Side-chain requirements for a nanobody against a DUF3303 protein

A surface that mixes apolar, aromatic and charged side chains poses a twofold chemical problem: a binder must cover the oily groups closely while leaving the polar ones either a partner or access to water. The site examined here, built from helix, strand and loop in a DUF3303 domain-containing protein from Alicyclobacillus, was of this kind. The binder was a nanobody of 119 residues. All structures and outcomes came from computational prediction, and none was confirmed by experiment.

Target sequence: MLFHVTARHDIDNCGMYNDEVRQALQEFLPTMPSRCQELDVKVHFAVAGHPDHVFYLLVEADDLTAICTLLCEVPMKQEFDIKPVRRVDRTNAIG

Starting nanobody: QVKLQESGGGLVQPGGSLRLSCASSVPLSDFDAHGWYRQAPGKQRELVAGILTDGDTRYADSVKGRFTISRDDAKNTVFLQMNSLTTEDTAVYYCNAIRFENLQFERYWGQGTQVTVSS

Computed backbone of the complex, before any changes:
Amino acid sequence: MLFHVTARHDIDNCGMYNDEVRQALQEFLPTMPSRCQELDVKVHFAVAGHPDHVFYLLVEADDLTAICTLLCEVPMKQEFDIKPVRRVDRTNAIG
Amino acid sequence: QVKLQESGGGLVQPGGSLRLSCASSVPLSDFDAHGWYRQAPGKQRELVAGILTDGDTRYADSVKGRFTISRDDAKNTVFLQMNSLTTEDTAVYYCNAIRFENLQFERYWGQGTQVTVSS
Repeated sequence: MLFHVTARHDIDNCGMYNDEVRQALQEFLPTMPSRCQELDVKVHFAVAGHPDHVFYLLVEADDLTAICTLLCEVPMKQEFDIKPVRRVDRTNAIG
Repeated sequence: QVKLQESGGGLVQPGGSLRLSCASSVPLSDFDAHGWYRQAPGKQRELVAGILTDGDTRYADSVKGRFTISRDDAKNTVFLQMNSLTTEDTAVYYCNAIRFENLQFERYWGQGTQVTVSS
């Protein structure tokens, strides 16, 4: 099942300027591929949204619980919006 | 090869002003954020001002209302306007750029420019 994730943070919690957040992310993020494998979560893409302090992800998992577990382990204060989605361009007809 | 080059430092009287420039060898849009840091003798390097690609800014409490960070994307240059300078602002000022790439924070530094505030 596909889910779209919007993950927002404010400037005070941004790894660009908060040294504690940046250090924690630098320790966590290299483990994220293994953690995704353990939780059976596939990340199709992850992008950052300028100018909004936001990440957008398309993820695949059997249920929302695995996605929530993964996202809550990220050592950064964020707010999440997670929606079930489906592909409408399975053959890349649009792009 | 990313290169950052500071200029505009020097000697100034208390209450005076300086404008620092940081020229980038690559477009500013190659980075996610830019900043100015400073280091006084015997002290740790500290963030003075930061600017994100979207123009959002952050300032150290000690410089709020006196310093202004800005960017000129056409000139690949980041500026720090420093007003109402005091002897406590005496330091080497470093330009910084940061990019989040491949799940890592990549940081780039200039060589620094000396600012000295004395009567």

Residues were numbered sequentially along each chain, without an antibody numbering scheme. Each step made substitutions in the template, the best nanobody so far, and was compared with it. The first template, the starting design, had no reliably modelled position on the target.

Step 1 made L52I in CDR2, where the leucine had no contacts that could be assigned. Predicted affinity decreased. The variant was also poorly placed, leaving no structural explanation.

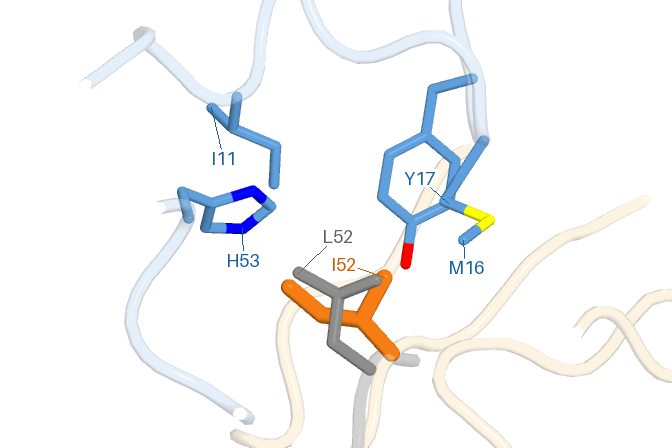
L52I beside target Ile11, Met16, Tyr17 and His53, with the old side chain in gray, the new one in orange and target residues in blue. These views use one predicted model apiece and draw its polar contacts as dashes; the text follows the consensus of the predictions, so the two can differ.

Step 2 combined L52I with D32Y in CDR1, again at positions without known partners. The result was a decrease in predicted affinity. No dependable binding mode emerged, and the starting design remained the template.

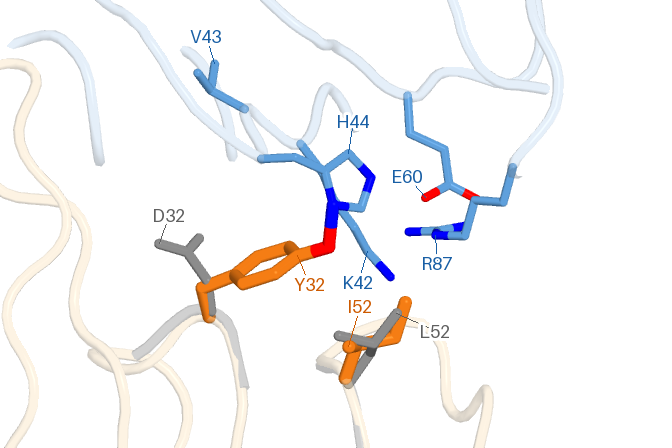
D32Y and L52I near target Lys42, Val43, His44, Glu60 and Arg87, with the old binder laid onto the new pose.

In step 3, F105T replaced a CDR3 phenylalanine whose contacts were likewise undefined. Predicted affinity fell. Threonine offers much less apolar surface, but with neither design securely placed, this explanation was conjecture.

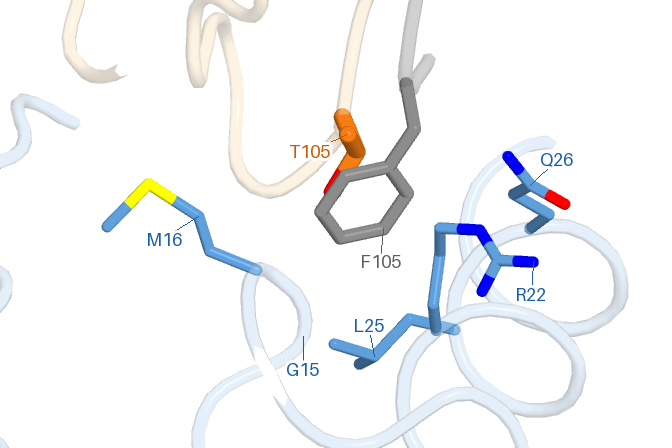
F105T with target Gly15, Met16, Arg22, Leu25 and Gln26.

Step 4 paired R58K in CDR2 with L103M in CDR3, neither original residue having an established contact. Predicted affinity increased, and the pair entered the template. The nanobody now had a defined position, with Lys58 lying against target Ile11 and Tyr17 and forming a salt bridge to Asp12, while Met103 rested on target Leu29. Lysine plausibly suited this loop because its hydrocarbon stem can meet apolar neighbours as its amine reaches the acid, although the two substitutions could not be credited separately.

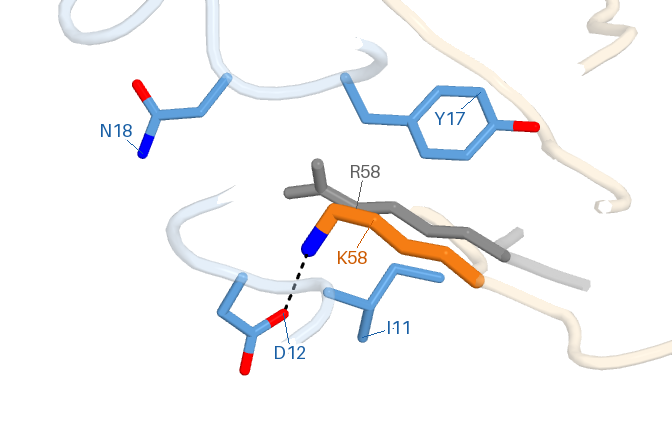
R58K with target Ile11, Asp12, Tyr17 and Asn18.

Step 5 added hydroxyl groups to two CDR3 rings through F100Y and F105Y. Phe100 had packed against target Leu29 and Phe55, and Phe105 against target Gly15, Met16, Arg22, Leu25 and Gln26. Predicted affinity decreased sharply, and the model no longer settled on an orientation. A hydroxyl is costly to bury without a partner, which may have mattered at one of these positions.

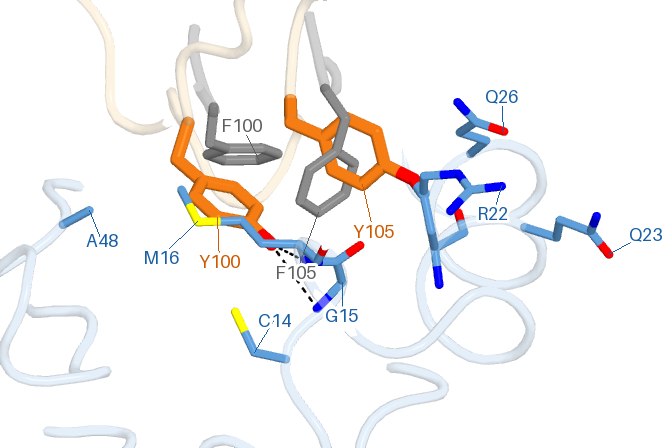
F100Y and F105Y with target Cys14, Gly15, Met16, Arg22, Gln23, Gln26 and Ala48.

G50V in CDR2 and M103Y in CDR3 made up step 6. The glycine had grazed target Tyr17, and the methionine had lain on target Leu29. A large decrease in predicted affinity followed, with no reliable placement. Both substitutions added bulk, so crowding at either position was possible.

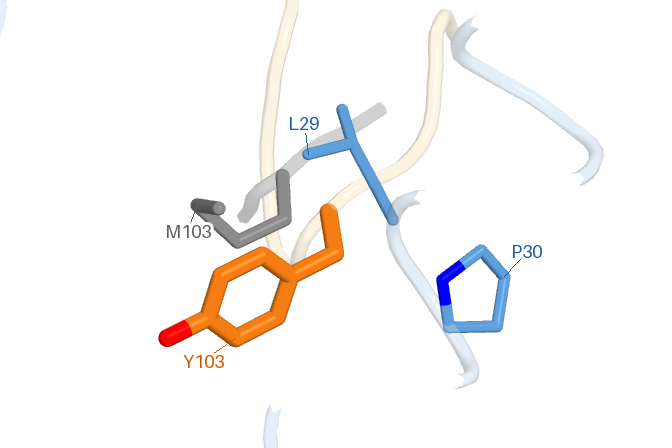
M103Y with target Leu29 and Pro30.

Step 7 introduced F105L and R107G into CDR3. Phe105 had occupied the patch around target Met16 and Leu25, while Arg107 had pressed against target Arg22 despite their like charges. Predicted affinity dropped steeply, and the complex became uncertain. Any relief from repulsion was perhaps outweighed by the missing ring or by the flexibility of glycine.

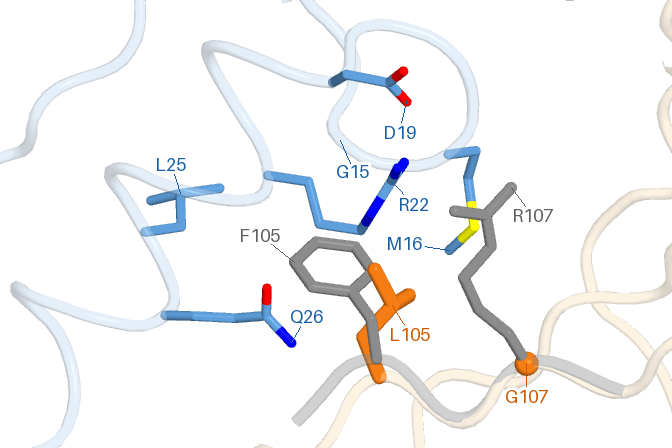
F105L and R107G with target Gly15, Met16, Asp19, Arg22, Leu25 and Gln26, the variant laid onto the earlier design's pose.

Step 8 tested I98L alone, at a CDR3 residue that had packed on target Met16. The decrease in predicted affinity was large, and the binding mode was lost. Since these side chains are isomers, the position of the branch probably mattered in this template, through packing or backbone preference.

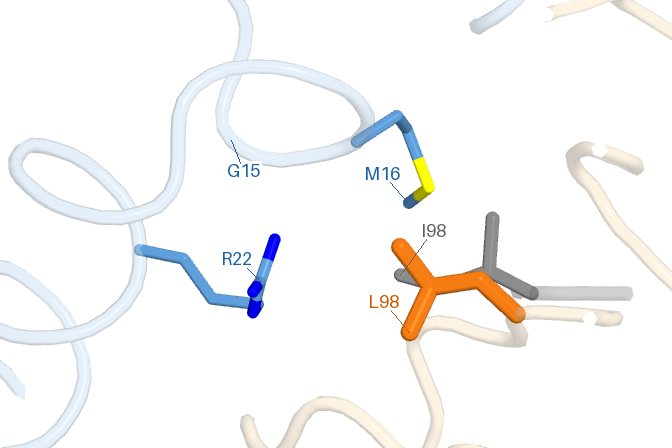
I98L with target Gly15, Met16 and Arg22.

Step 9 removed two charges with D56Y in CDR2 and R99M in CDR3. Asp56 had only brushed target Ile11 and His53, and Arg99 target Met16. Predicted affinity decreased greatly, leaving no trustworthy complex. Such marginal contacts did not account for so large an effect.

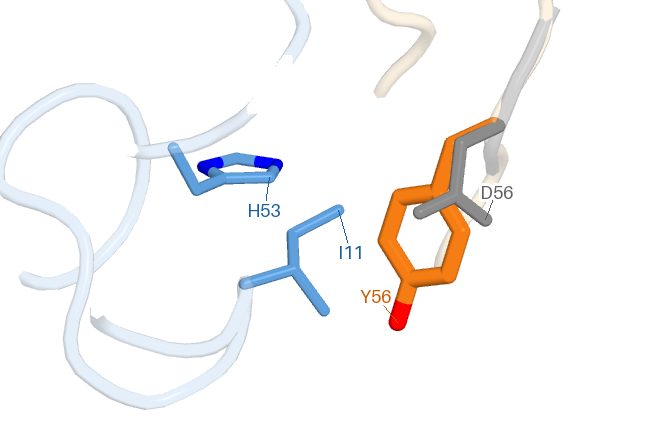
D56Y with target Ile11 and His53, the variant laid onto the earlier design's pose.

In step 10, F100M replaced the ring against target Leu29 and Phe55, and R107K the arginine beside target Arg22. Predicted affinity was much lower, and the nanobody's position was unresolved. Lysine preserved the like-charge pairing, while methionine may have covered the apolar patch less well than a flat ring.

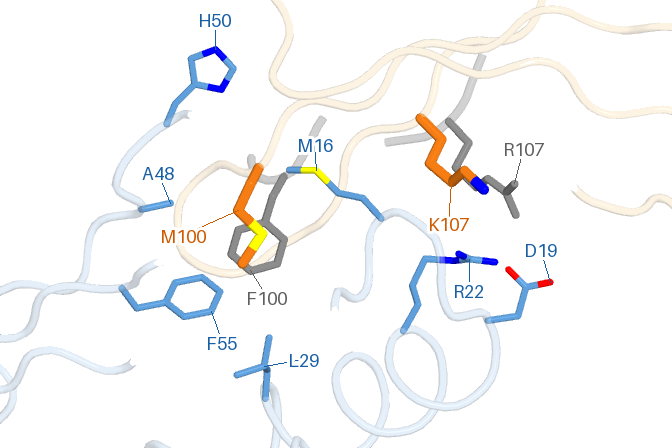
F100M and R107K with target Met16, Asp19, Arg22, Leu29, Ala48, His50 and Phe55.

Step 11 made the single substitution R107E, reversing the charge that had lain against target Arg22. Predicted affinity increased, and Glu107 was carried forward. It still packed on Arg22, but now formed a salt bridge with it and a hydrogen bond to target Gln26. Turning repulsion into attraction was the likely benefit, apparently outweighing the nearby negative charge of target Asp19.

The interface also shifted elsewhere. Framework Arg45 formed a salt bridge with target Asp19, binder Leu52 reached target Met16, and binder Asp56 gained a backbone hydrogen bond to target Tyr17. In CDR1, Ala33 and His34 lost contacts with Tyr17, and Asp32 lost its packing on target His50.

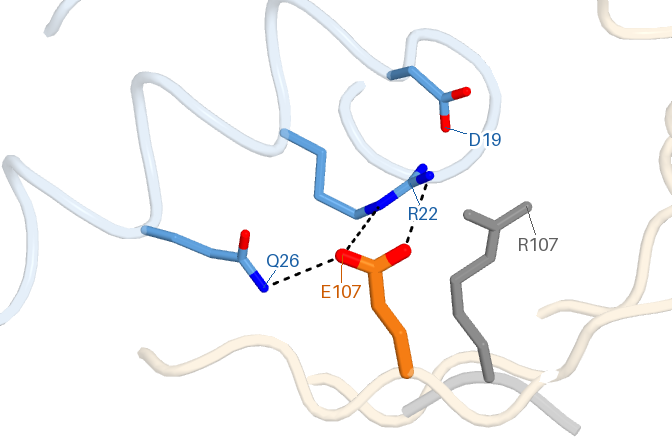
R107E with target Asp19, Arg22 and Gln26.

Step 12 combined L52A with E107F. Leu52 had been touching target Met16, Tyr17 and His50, and Glu107 had held the polar links to target Arg22 and Gln26. Predicted affinity fell markedly, and no clear orientation survived. Alanine shrank an apolar contact and phenylalanine could not form the salt bridge, so either might have been responsible.

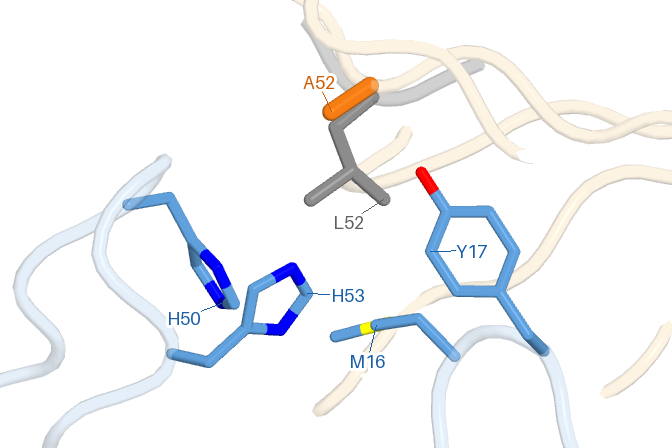
L52A with target Met16, Tyr17, His50 and His53, the variant laid onto the earlier design's pose.

Step 13 made I51M and L52I in CDR2. Ile51 had skimmed target Tyr17, whereas Leu52 had packed on target Met16, Tyr17 and His50. The pair increased predicted affinity and became part of the template. Met51 remained peripheral, while Ile52 kept Met16 and Tyr17, exchanged His50 for Pro51 and made a backbone hydrogen bond to Tyr17. Framework Tyr37 gained a hydrogen bond to target Arg22, and binder Asp56 settled against target His53, although it and binder Asp54 lost packing on Pro51. The loop may have seated better. Since L52I had lowered predicted affinity in the starting design, any benefit from it presumably depended on Met51 or the earlier substitutions.

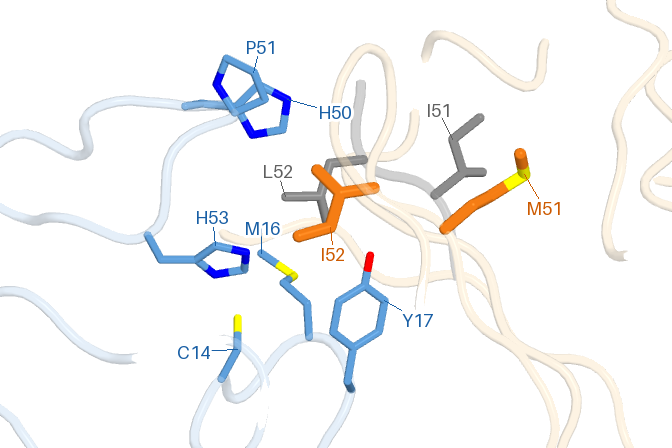
I51M and L52I with target Cys14, Met16, Tyr17, His50, Pro51 and His53.

Step 14 brought together D56M and the CDR3 substitution N96W. Asp56 had by then formed hydrogen bonds with target Tyr17 and His53, while Asn96 had made only glancing contact with target Arg22. Predicted affinity decreased severely, and placement became unreliable. Loss of the carboxylate's hydrogen bonds was one plausible cause, and the bulk of tryptophan another.

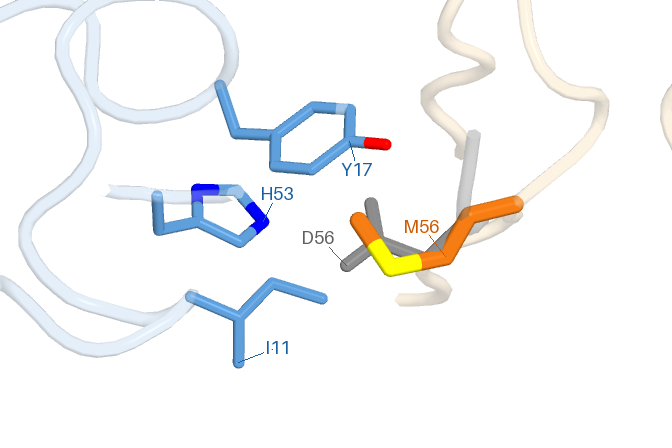
D56M with target Ile11, Tyr17 and His53, the variant laid onto the earlier design's pose.

In step 15, D56F replaced the same aspartate, and F105T the residue that had covered the target patch around Met16 and Leu25 and made a backbone hydrogen bond to Gln26. There was a large fall in predicted affinity, with no secure binding mode. The variant probably suffered from losing polar bonds at one position, aromatic packing at the other, or both.

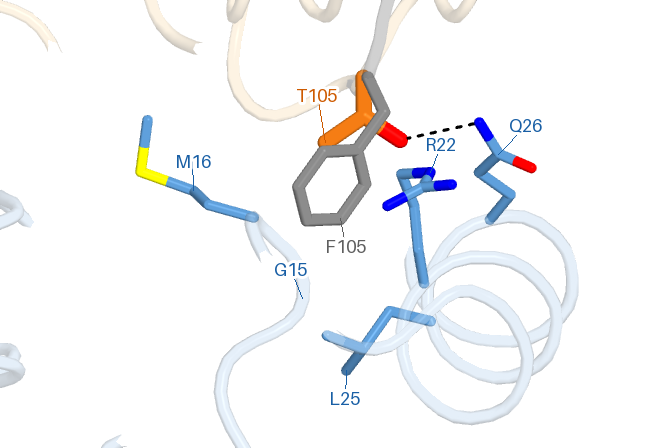
F105T with target Gly15, Met16, Arg22, Leu25 and Gln26.

Step 16 joined D54F in CDR2 to F105Y. Asp54 had scarcely reached target Pro51, while Phe105 had held its broad patch and the backbone bond to target Gln26. Predicted affinity rose, and both substitutions were retained. Phe54 remained marginal and Tyr105 kept the same partners, but binder Ile52 and Phe100 both gained packing on target His50. This rearrangement may have helped, although neither substitution was isolated. Tyrosine was evidently tolerated at 105 here, which cast suspicion on F100Y in step 5.

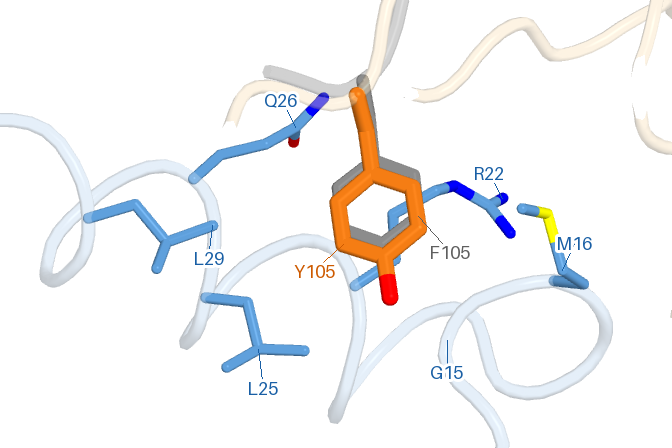
F105Y with target Gly15, Met16, Arg22, Leu25, Gln26 and Leu29.

Step 17 made F54I and F100I. Phe54 had grazed target Pro51, and Phe100 had spanned target Leu29, His50 and Phe55. Predicted affinity decreased. Ile54 found no steady partner, and Ile100 touched only target Met16. Binder Ile52 lost target Pro51, while binder Asp56, Met103 and Gln104 gained packing on target Pro51, Met32 and Pro30, respectively. These gains seemingly failed to make up for the reach of the ring at 100.

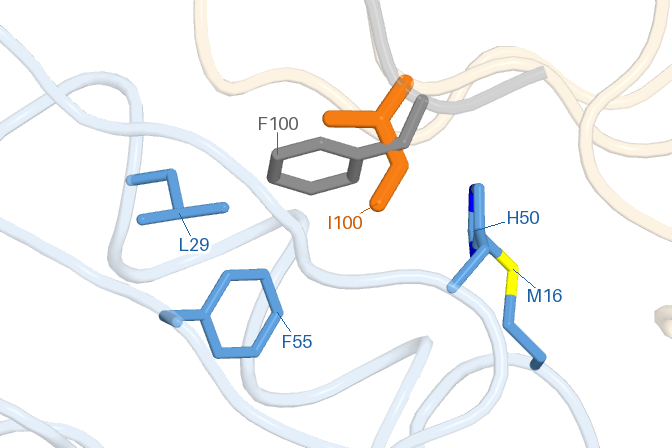
F100I with target Met16, Leu29, His50 and Phe55.

Step 18 paired D56S with I98L. Asp56 had been bonded to target Tyr17 and His53, and Ile98 had rested on target Met16 and Arg22. The variant showed a decrease in predicted affinity. Ser56 kept only the backbone hydrogen bond to Tyr17, suggesting that the aspartate side chain had been useful. Leu98 retained both partners, so the contacts did not explain the sensitivity seen in step 8, though leucine may again have contributed.

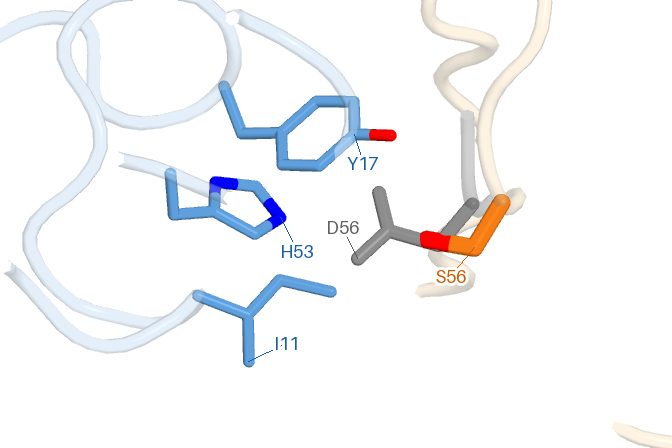
D56S with target Ile11, Tyr17 and His53.

The best design overall came from step 16 and carried I51M, L52I, D54F, R58K, L103M, F105Y and R107E. Its predicted affinity was far above that of the start, and its interface was modelled with confidence.

Final nanobody: QVKLQESGGGLVQPGGSLRLSCASSVPLSDFDAHGWYRQAPGKQRELVAGMITFGDTKYADSVKGRFTISRDDAKNTVFLQMNSLTTEDTAVYYCNAIRFENMQYEEYWGQGTQVTVSS

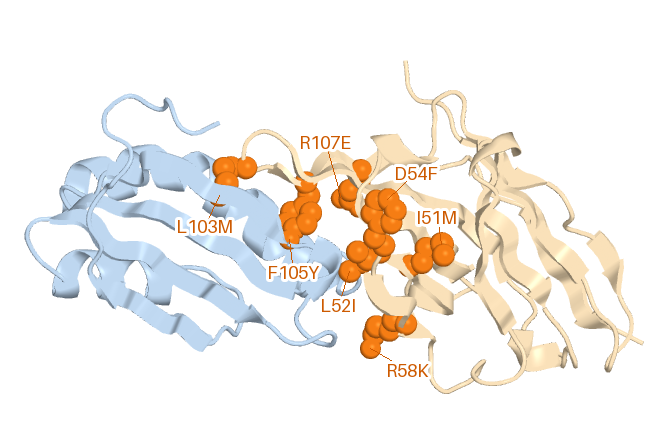
The whole final complex, with the target in pale blue, the binder in pale orange and side chains that differ from the start as orange spheres.

The predictions favored an apolar centre flanked by matched polar groups. In CDR3, they favored phenylalanine at 100 against target Leu29, His50 and Phe55, an aromatic ring at 105 over target Met16, Arg22 and Leu25, and isoleucine at 98 against Met16. The clearest gain came from glutamate at 107, opposite target Arg22 and Gln26. In CDR2, the preferred arrangement had a branched apolar residue at 52 on target Met16 and Tyr17, aspartate at 56 bonded to target Tyr17 and His53, and lysine at 58 paired with target Asp12. Framework Tyr37, Arg45 and Leu47 added contacts with target Arg22, Asp19 and Tyr17, respectively. The changes to avoid were a positive charge at 107, leucine at 98, loss of the ring at 100 or 105, and replacement of Asp56, with the reservation that several of these were tested only alongside another substitution.